User: The target is a bacterial protein containing a colicin D immunity protein domain. Its site spans helices and a loop, and the binder is an antibody Fv.

Target: MTDLQGFHNKVMNFMVKLRNENVFDDSLYDEIFGTLEIFVEEWKTQDSIPKETFIICLYLTDFLAGGSRFLSDEDNEKLENACNAVHELFTTLED

Starting binder: VH: EVQLVQSGAEVKKPGASVKVSCKASGYYFVVQEHHWVRQAPGQGLEWIGYIIAGIGSTIYRRKFQGRVTMTADTSTSTVYMELSSLRSEDTAVYYCARGRFGKLYYALRYWGQGTLVTVSS VL: DVQVTQSPSSLSASVGDRVTITCRSSQSLLDSDGYDYLSWYLHKPGKAPQLLIYEASNRASGVPDRFSGSGSGTDFTLTISSLQPEDFATYYCQQYSSLPYTFGQGTKVEIK

Computed backbone of the complex, before any changes:
């Protein structure tokens, strides 16, 4: 959990599974979110976010938004909940 | 500006392998898809597959599965496509193209100049 | 695999002519977001393909407004309202709604 490249790879793998396999990997999502919570706490004490991390988070939010025609209603609910949770986490940077 | 610059033309014998390079500039290489498309003489465009550079994840069209390998070198912002067990029908111009990685697949806006690979005995 | 089929395979035209090329997909390309994932490319020998139209009807940056795309679902059309000398080329439709990406067989537009 300590390096940015490891986090980036997990996010990319989650998105690839979702896009190419139509799988919402719950375990991988939980790891990503937990790591993001740690990074957001760190970023609150800084005046910048690493550029590549910002870009990958933009892709993540795009993937979570708007559902997918290839997923069940249950899995689309997971997408909506994840999108809201990630958005709420980022809004904590306002303070 | 976005640029994709490919390696030069190659002449190969049947059964050999060829490795074509595609050097990218003007964008964040790690998060992007790089697609490969070819055109045989007198034929249309044919999609081969793509690689996501930062993690090396690949998707290949089924007819190329087992003969194609795509790799990326993030330190040089270069992707490679290797095609093995070459046949005369593999004679084509090979293009790399950048597709935007996203929720849905995107159109191919940026293309390399093409690399002619000729397979002849 | 999703197949896309163009018509005609070739045509002869004069500068100033209105040209229409059709593309039919074996499956609907309309996604749940309301967009059709079909693109059109122009290709000249010795040059890279050039994106003309994406999402069935959106002109790519720098593409002249004489090029337009229309259609939805399985039936799509590329129209060149007034053909110019630089427009003599081969045109391809491509679906990108699902993997693998697939191209139409091409339509060669030749000078009459």
């Amino acid at each position: 959990m300590t390096d940015l490249q490891g986090f980036h790879n997990k996010v990319m793998n989650f998105m690839v599974k979702l896009r190419n396999e139509n799988v919402f990997d719950d375990s991988l999502y939980d790891e990503i979110f937990g790591t993001l919570e740690i990074f957001v706490e760190e970023w609150k004490t800084q005046d910048s976010i690493p550029k590549e991390t910002f870009i990958i988070c933009l892709y993540l939010t795009d993937f979570l938004a708007g559902g997918s025609r290839f997923l069940s209603d249950e899995d689309n609910e997971k997408l909506e909940n994840a999108c809201n949770a990630v958005h709420e986490l980022f809004t904590t940077l306002e303070d | 500006e976005v640029q994709l610059v490919q390696s030069g033309a190659e002449v190969k014998k049947p059964g050999a392998s060829v490795k074509v390079s595609c050097k990218a500039s003007g964008y964040y290489f790690v998060v992007q898809e790089h697609h490969w498309v070819r055109q045989a003489p007198g034929q249309g465009l044919e999609w081969i597959g793509y690689i996501i550079a930062g993690i090396g994840s690949t998707i290949y069209r089924r007819k190329f599965q087992g003969r194609v390998t795509m790799t990326a070198d993030t330190s040089t912002s270069t992707v490679y496509m290797e095609l093995s067990s070459l046949r005369s029908e593999d004679t084509a111009v090979y293009y790399c193209a950048r597709g935007r990685f996203g929720k849905l697949y995107y159109a191919l806006r940026y293309w390399g100049q093409g690399t002619l690979v000729t397979v002849s005995s | 695999d999703v197949q896309v089929t163009q018509s005609p395979s070739s045509l002869s035209a004069s500068v100033g002519d209105r040209v229409t090329i059709t593309c039919r997909s074996s499956q609907s390309l309309l996604d749940s977001d309301g967009y059709d994932y079909l693109s059109w490319y122009l290709h000249k020998p010795g040059k890279a393909p050039q994106l003309l139209i994406y999402e069935a009807s959106n002109r790519a940056s720098g593409v002249p407004d004489r090029f337009s795309g229309s259609g939805s679902g399985t039936d799509f059309t590329l129209t060149i309202s007034s053909l110019q000398p630089e427009d003599f080329a081969t045109y391809y439709c491509q679906q990108y709604s699902s993997l693998p990406y697939t191209f139409g067989q091409g339509t060669k537009v030749e000078i009459k």

How should I read the comparisons?

Reply: All structures and binding effects here are computed, not measured. HC and LC mark the binder's heavy and light chains, each numbered sequentially. Every design is compared with the current lead, initially the starting binder.

User: The backbone of HC Gly102 hydrogen-bonds to target Arg19. Could changing HC glycine 102 to phenylalanine cost the binder some grip?

Reply: Yes, the predicted grip loosens. No reliable pose emerges, so a poor fit for the phenyl ring is only an inference.

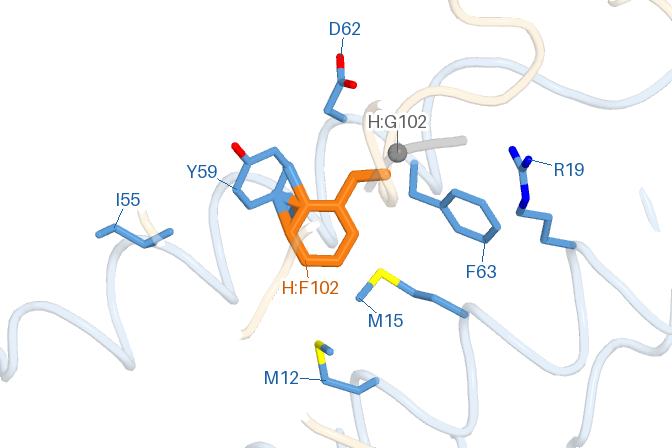
HC glycine 102 to phenylalanine, old side chain gray and new orange, with target residues including Arg19, Tyr59 and Phe63 in blue. Each close-up shows one of several predicted models, with close polar atoms joined by dashes; some don't hold up in repeat predictions, and the text doesn't count them.

User: HC Lys103 rests against target Phe63 and hydrogen-bonds to the backbone of Ala65 and Gly67. Is HC lysine 103 to leucine an upgrade?

Reply: Yes, a large predicted upgrade, and it becomes the current lead. Leucine nestles against target Leu18, Phe63 and Ser68, a largely hydrophobic patch that probably prefers it to a charge. Elsewhere, HC Ile52 and Ile55 reach target Val16, and HC Ser57 bonds to target Asn20, while HC Ile55 leaves target Asn9.

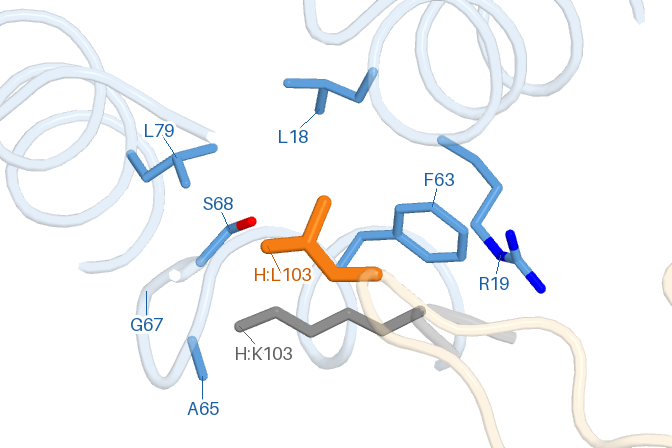
HC lysine 103 to leucine, with target Leu18, Phe63 and Ser68.

User: HC Tyr105 lies against target Arg19 and Phe70, and LC Ser97 has a backbone hydrogen bond to target Arg69. Explain what HC tyrosine 105 to glutamate plus LC serine 97 to glutamate does to binding.

Reply: The pair greatly impairs predicted binding, leaving no dependable pose. Losing the aromatic packing may matter, but neither edit is isolated.

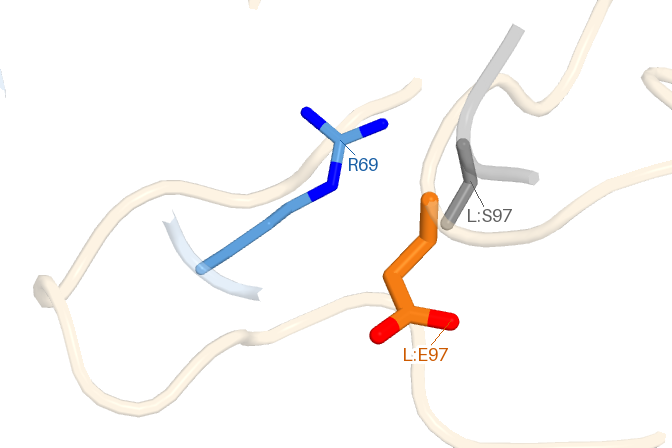
LC serine 97 to glutamate, with target Arg69.

User: HC Gly102 and Leu104 make backbone hydrogen bonds to target Arg19, and the leucine touches target Ser68 and Phe70. Does the design with HC glycine 102 to isoleucine and HC leucine 104 to tyrosine lose affinity?

Reply: Yes, much predicted affinity is lost. The new contacts are uncertain, though either side chain might distort this binder loop.

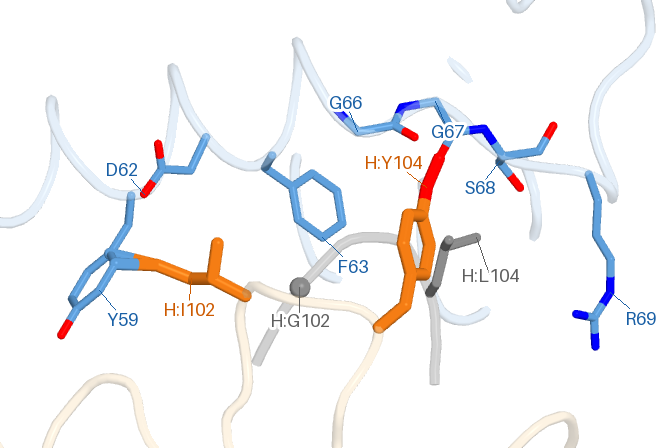
HC glycine 102 to isoleucine and leucine 104 to tyrosine, with target Asp62, Phe63 and Ser68.

User: HC Leu103 contacts target Leu18, Phe63 and Ser68. If we change HC leucine 103 to tyrosine, do we lose affinity?

Reply: Yes, computed affinity falls steeply, and the binder cannot be placed reliably. A rigid ring with a polar tip is probably too bulky for this patch.

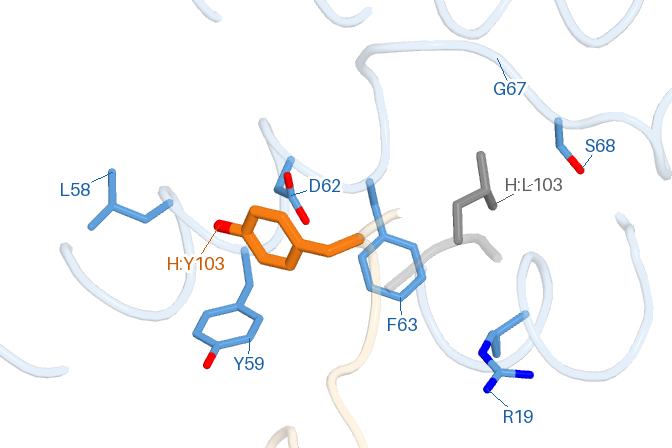
HC leucine 103 to tyrosine, overlaid on the current lead's pose, with target Asp62, Phe63 and Ser68.

User: HC Gly102 bonds to target Arg19, and LC Asp31 forms a salt bridge with target Arg69. Could HC glycine 102 to alanine plus LC aspartate 31 to arginine cost some grip?

Reply: Yes, the modelled grip loosens sharply, with no trustworthy pose. Repulsion from target Arg69 is plausible, although the alanine may contribute.

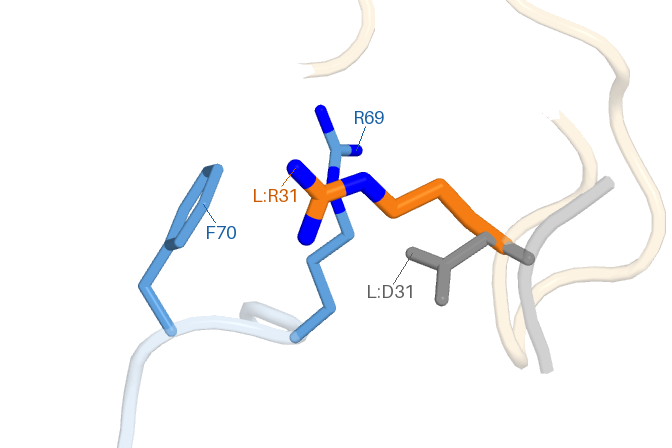
LC aspartate 31 to arginine, overlaid on the current lead's pose, with target Arg69 and Phe70.

User: HC Tyr28 touches target Glu52 and Ile55, hydrogen-bonding to the former, while HC Leu103 meets target Leu18, Phe63 and Ser68. Is HC tyrosine 28 to phenylalanine with HC leucine 103 to arginine an upgrade?

Reply: No, a large predicted downgrade. Phenylalanine keeps the packing but loses the hydrogen bond. Arginine touches target Phe63 and bonds to the Gly67 backbone, giving up Leu18 and Ser68. HC Arg100 also loses its salt bridge to target Asp62. Returning a charge to the hydrophobic patch probably hurts, though both edits may share the blame.

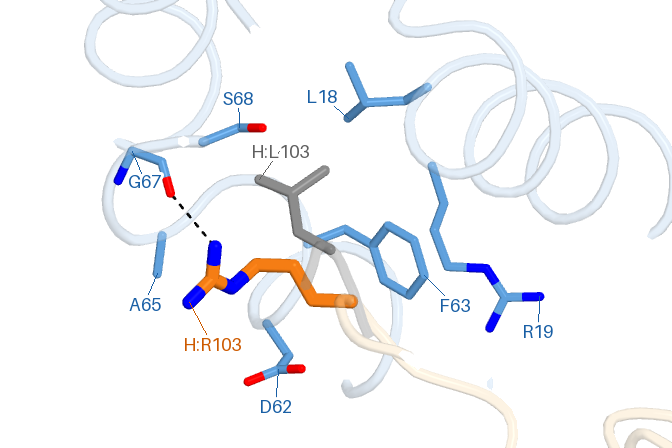
HC leucine 103 to arginine, with target Leu18, Phe63 and Gly67.

User: LC Ser97 has that backbone bond to target Arg69. Explain what LC serine 97 to threonine does to binding.

Reply: It leaves predicted binding about unchanged, so the current lead stays. The bond persists, presumably because it depends little on the side chain, although LC Tyr37 loses its hydrogen bond to target Arg69.

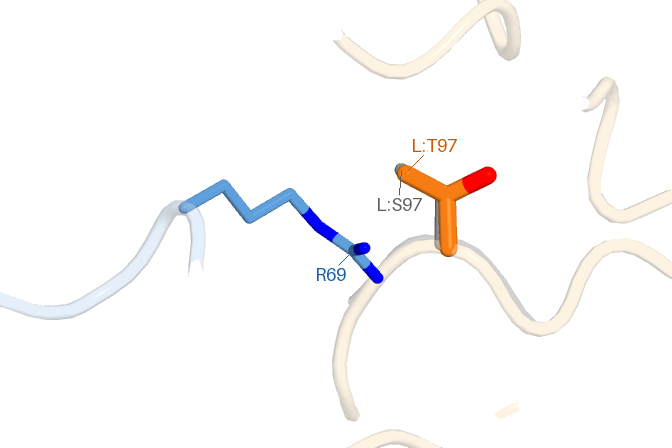
LC serine 97 to threonine, with target Arg69.

User: HC Ser57 hydrogen-bonds to target Asn20, and HC Gly102 to target Arg19. Does the design with HC serine 57 to leucine and HC glycine 102 to phenylalanine lose affinity?

Reply: Yes, the predicted loss is large, and the pose is unresolved. This phenylalanine is unfavorable alone in the starting binder, and removing serine's hydroxyl may add to the cost.

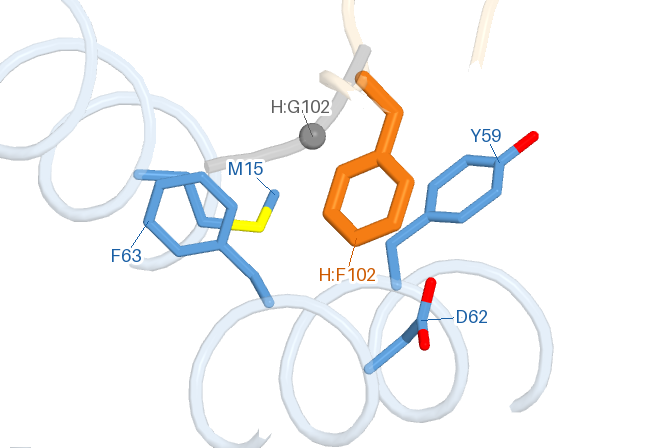
HC glycine 102 to phenylalanine, with target Met15, Tyr59, Asp62 and Phe63.

User: LC Tyr37 touches and hydrogen-bonds to target Arg69, and HC Gly102 still bonds to target Arg19. If we change HC glycine 102 to histidine and LC tyrosine 37 to glutamate, do we lose affinity?

Reply: No, we gain predicted affinity, and both edits enter the current lead. Histidine keeps the backbone bond and touches target Asp62, while glutamate forms a salt bridge with target Arg69. HC Tyr50 and Leu104 lose bonds to target Arg19. The charge pairing may outweigh those losses, but neither edit can take sole credit.

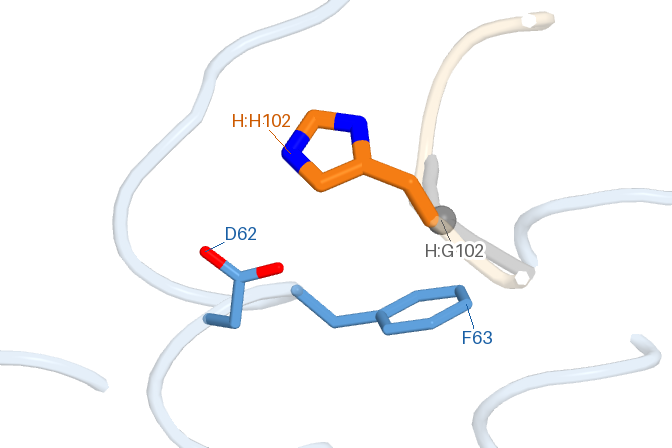
HC glycine 102 to histidine, with target Asp62 and Phe63.

User: HC Gln32 hydrogen-bonds to target Tyr59, and HC Leu103 sits against target Leu18, Phe63, Gly67 and Ser68. Could HC glutamine 32 to tyrosine plus HC leucine 103 to lysine cost some grip?

Reply: Yes, the expected grip loosens greatly, and no convincing pose remains. Lysine reverses a favorable edit, and tyrosine may disrupt the bond to target Tyr59.

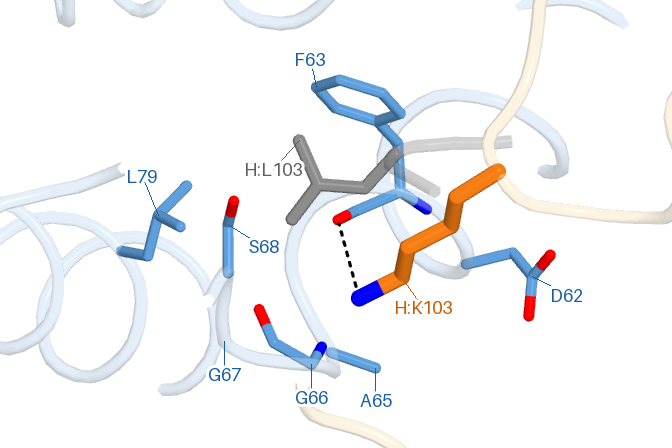
HC leucine 103 to lysine, with target Phe63, Gly67 and Ser68.

User: HC His102 contacts target Arg19 and Asp62, and HC Leu104 contacts target Ser68 and Phe70. Is HC histidine 102 to tyrosine with HC leucine 104 to isoleucine an upgrade?

Reply: No, a severe predicted downgrade, without a reliable pose. The larger ring, or isoleucine's branching near the backbone, could strain the binder loop.

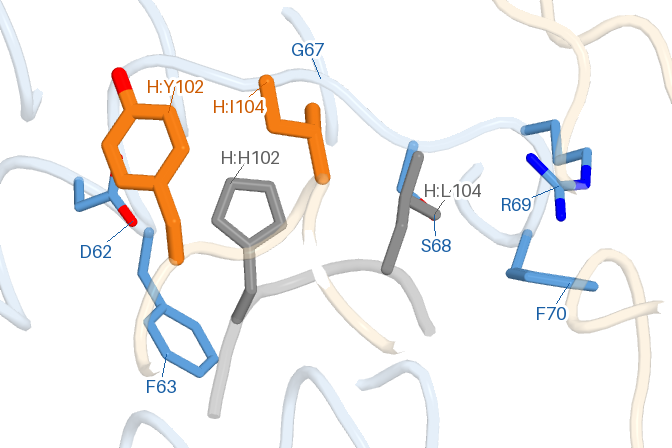
HC histidine 102 to tyrosine and leucine 104 to isoleucine, overlaid on the current lead's pose, with target Asp62, Ser68 and Phe70.

User: HC Tyr28 lies against target Glu52, Ile55 and Ile56, and HC Glu33 forms a salt bridge with target Arg19. Explain what HC tyrosine 28 to valine plus HC glutamate 33 to arginine does to binding.

Reply: Together they strongly impair modelled binding, and the contacts cannot be assigned. Arginine probably repels target Arg19, and valine may cover less of the helix.

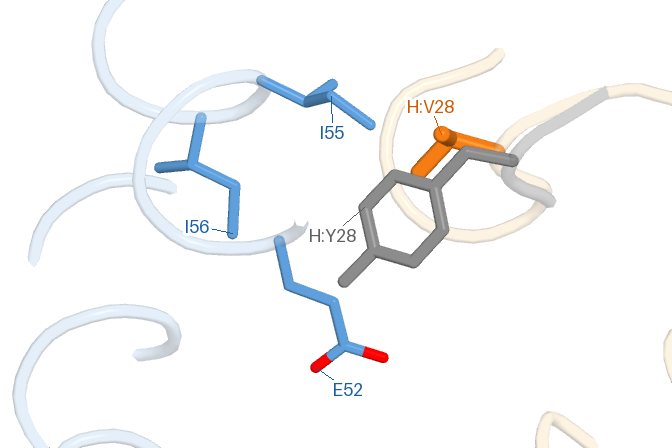
HC tyrosine 28 to valine, overlaid on the current lead's pose, with target Glu52, Ile55 and Ile56.

User: HC Ile52 touches target Val16. Does the HC isoleucine 52 to leucine design lose affinity?

Reply: Yes, predicted affinity drops sharply. Leucine meets target Met12 instead, and HC Tyr50 and Ser57 lose contacts with target Asn20. Moving the branch seems to rearrange the neighboring packing, though other contacts form and the size of the loss is not fully explained.

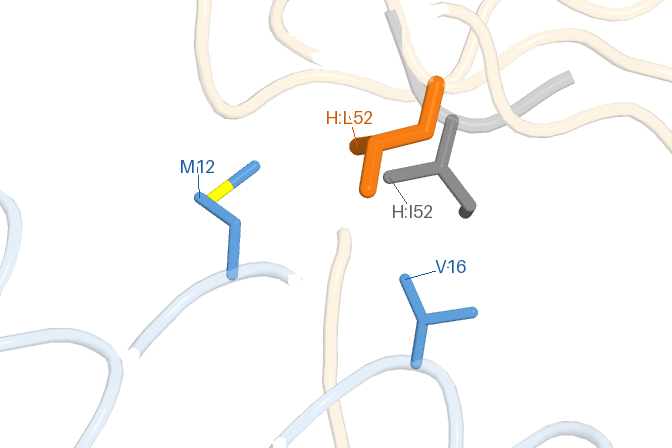
HC isoleucine 52 to leucine, with target Met12 and Val16.

User: HC Ile55 touches target Met12, and HC His102 contacts target Arg19 and Asp62. If we change HC isoleucine 55 to threonine and HC histidine 102 to glycine, do we lose affinity?

Reply: No, we gain predicted affinity, and this becomes the current lead. Threonine touches target Met12 and Val16, while glycine keeps the backbone bond to target Arg19. HC Leu103 adds target Gly66, although HC Ser57 loses its bond to target Asn20. The smaller residues may let the loops settle better, but their effects cannot be separated.

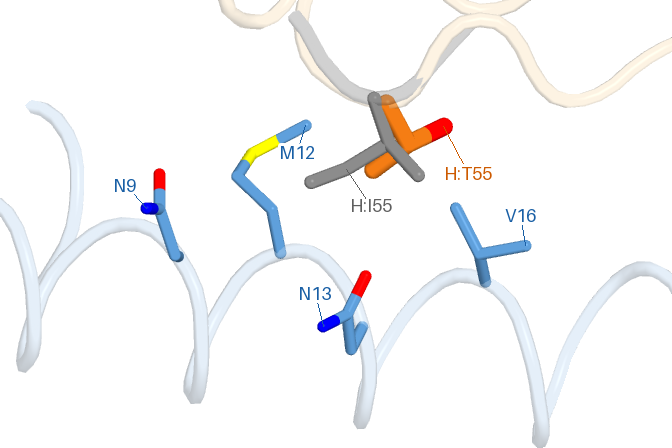
HC isoleucine 55 to threonine, with target Met12 and Val16.

User: Which design is best overall?

Reply: This latest one, predicted to bind far better than the start. It carries HC lysine 103 to leucine, HC isoleucine 55 to threonine and LC tyrosine 37 to glutamate.

Final binder: VH: EVQLVQSGAEVKKPGASVKVSCKASGYYFVVQEHHWVRQAPGQGLEWIGYIIAGTGSTIYRRKFQGRVTMTADTSTSTVYMELSSLRSEDTAVYYCARGRFGLLYYALRYWGQGTLVTVSS VL: DVQVTQSPSSLSASVGDRVTITCRSSQSLLDSDGYDELSWYLHKPGKAPQLLIYEASNRASGVPDRFSGSGSGTDFTLTISSLQPEDFATYYCQQYSSLPYTFGQGTKVEIK

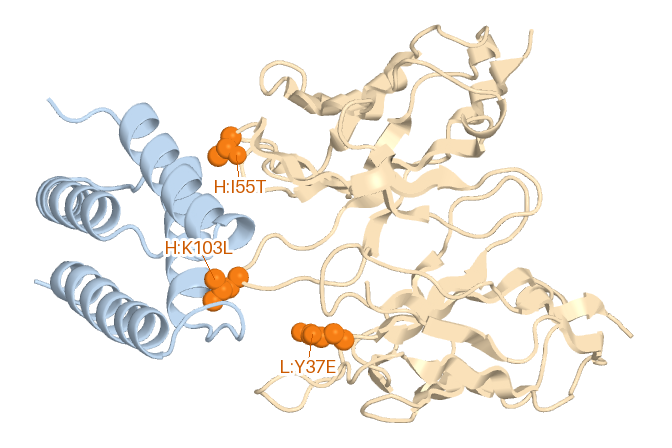
The whole final complex, target pale blue and binder pale orange, with side chains that differ from the start as orange spheres.

User: What does this target want from a binder?

Reply: The predictions favor a hydrophobic center, with HC Leu103 against target Leu18 and Phe63 as the clearest preference. Alongside it, HC Phe101 lies across the helices, HC Leu104 and Tyr105 cover target Phe70, and HC Ile52 and Thr55 meet target Val16. HC Tyr28 adds aromatic packing.

Around that center they favor complementary polar groups: HC Glu33 for target Arg19, LC Glu37 for target Arg69, HC Arg100 for target Asp62, and HC Gln32 for target Tyr59. Glycine suits HC position 102, though histidine is tolerated in one combination.

They disfavor a positive charge or tyrosine at HC 103, phenylalanine at HC 102, and leucine at HC 52. Less certainly, because the evidence comes from paired edits, they also disfavor positive charges facing the target's arginines.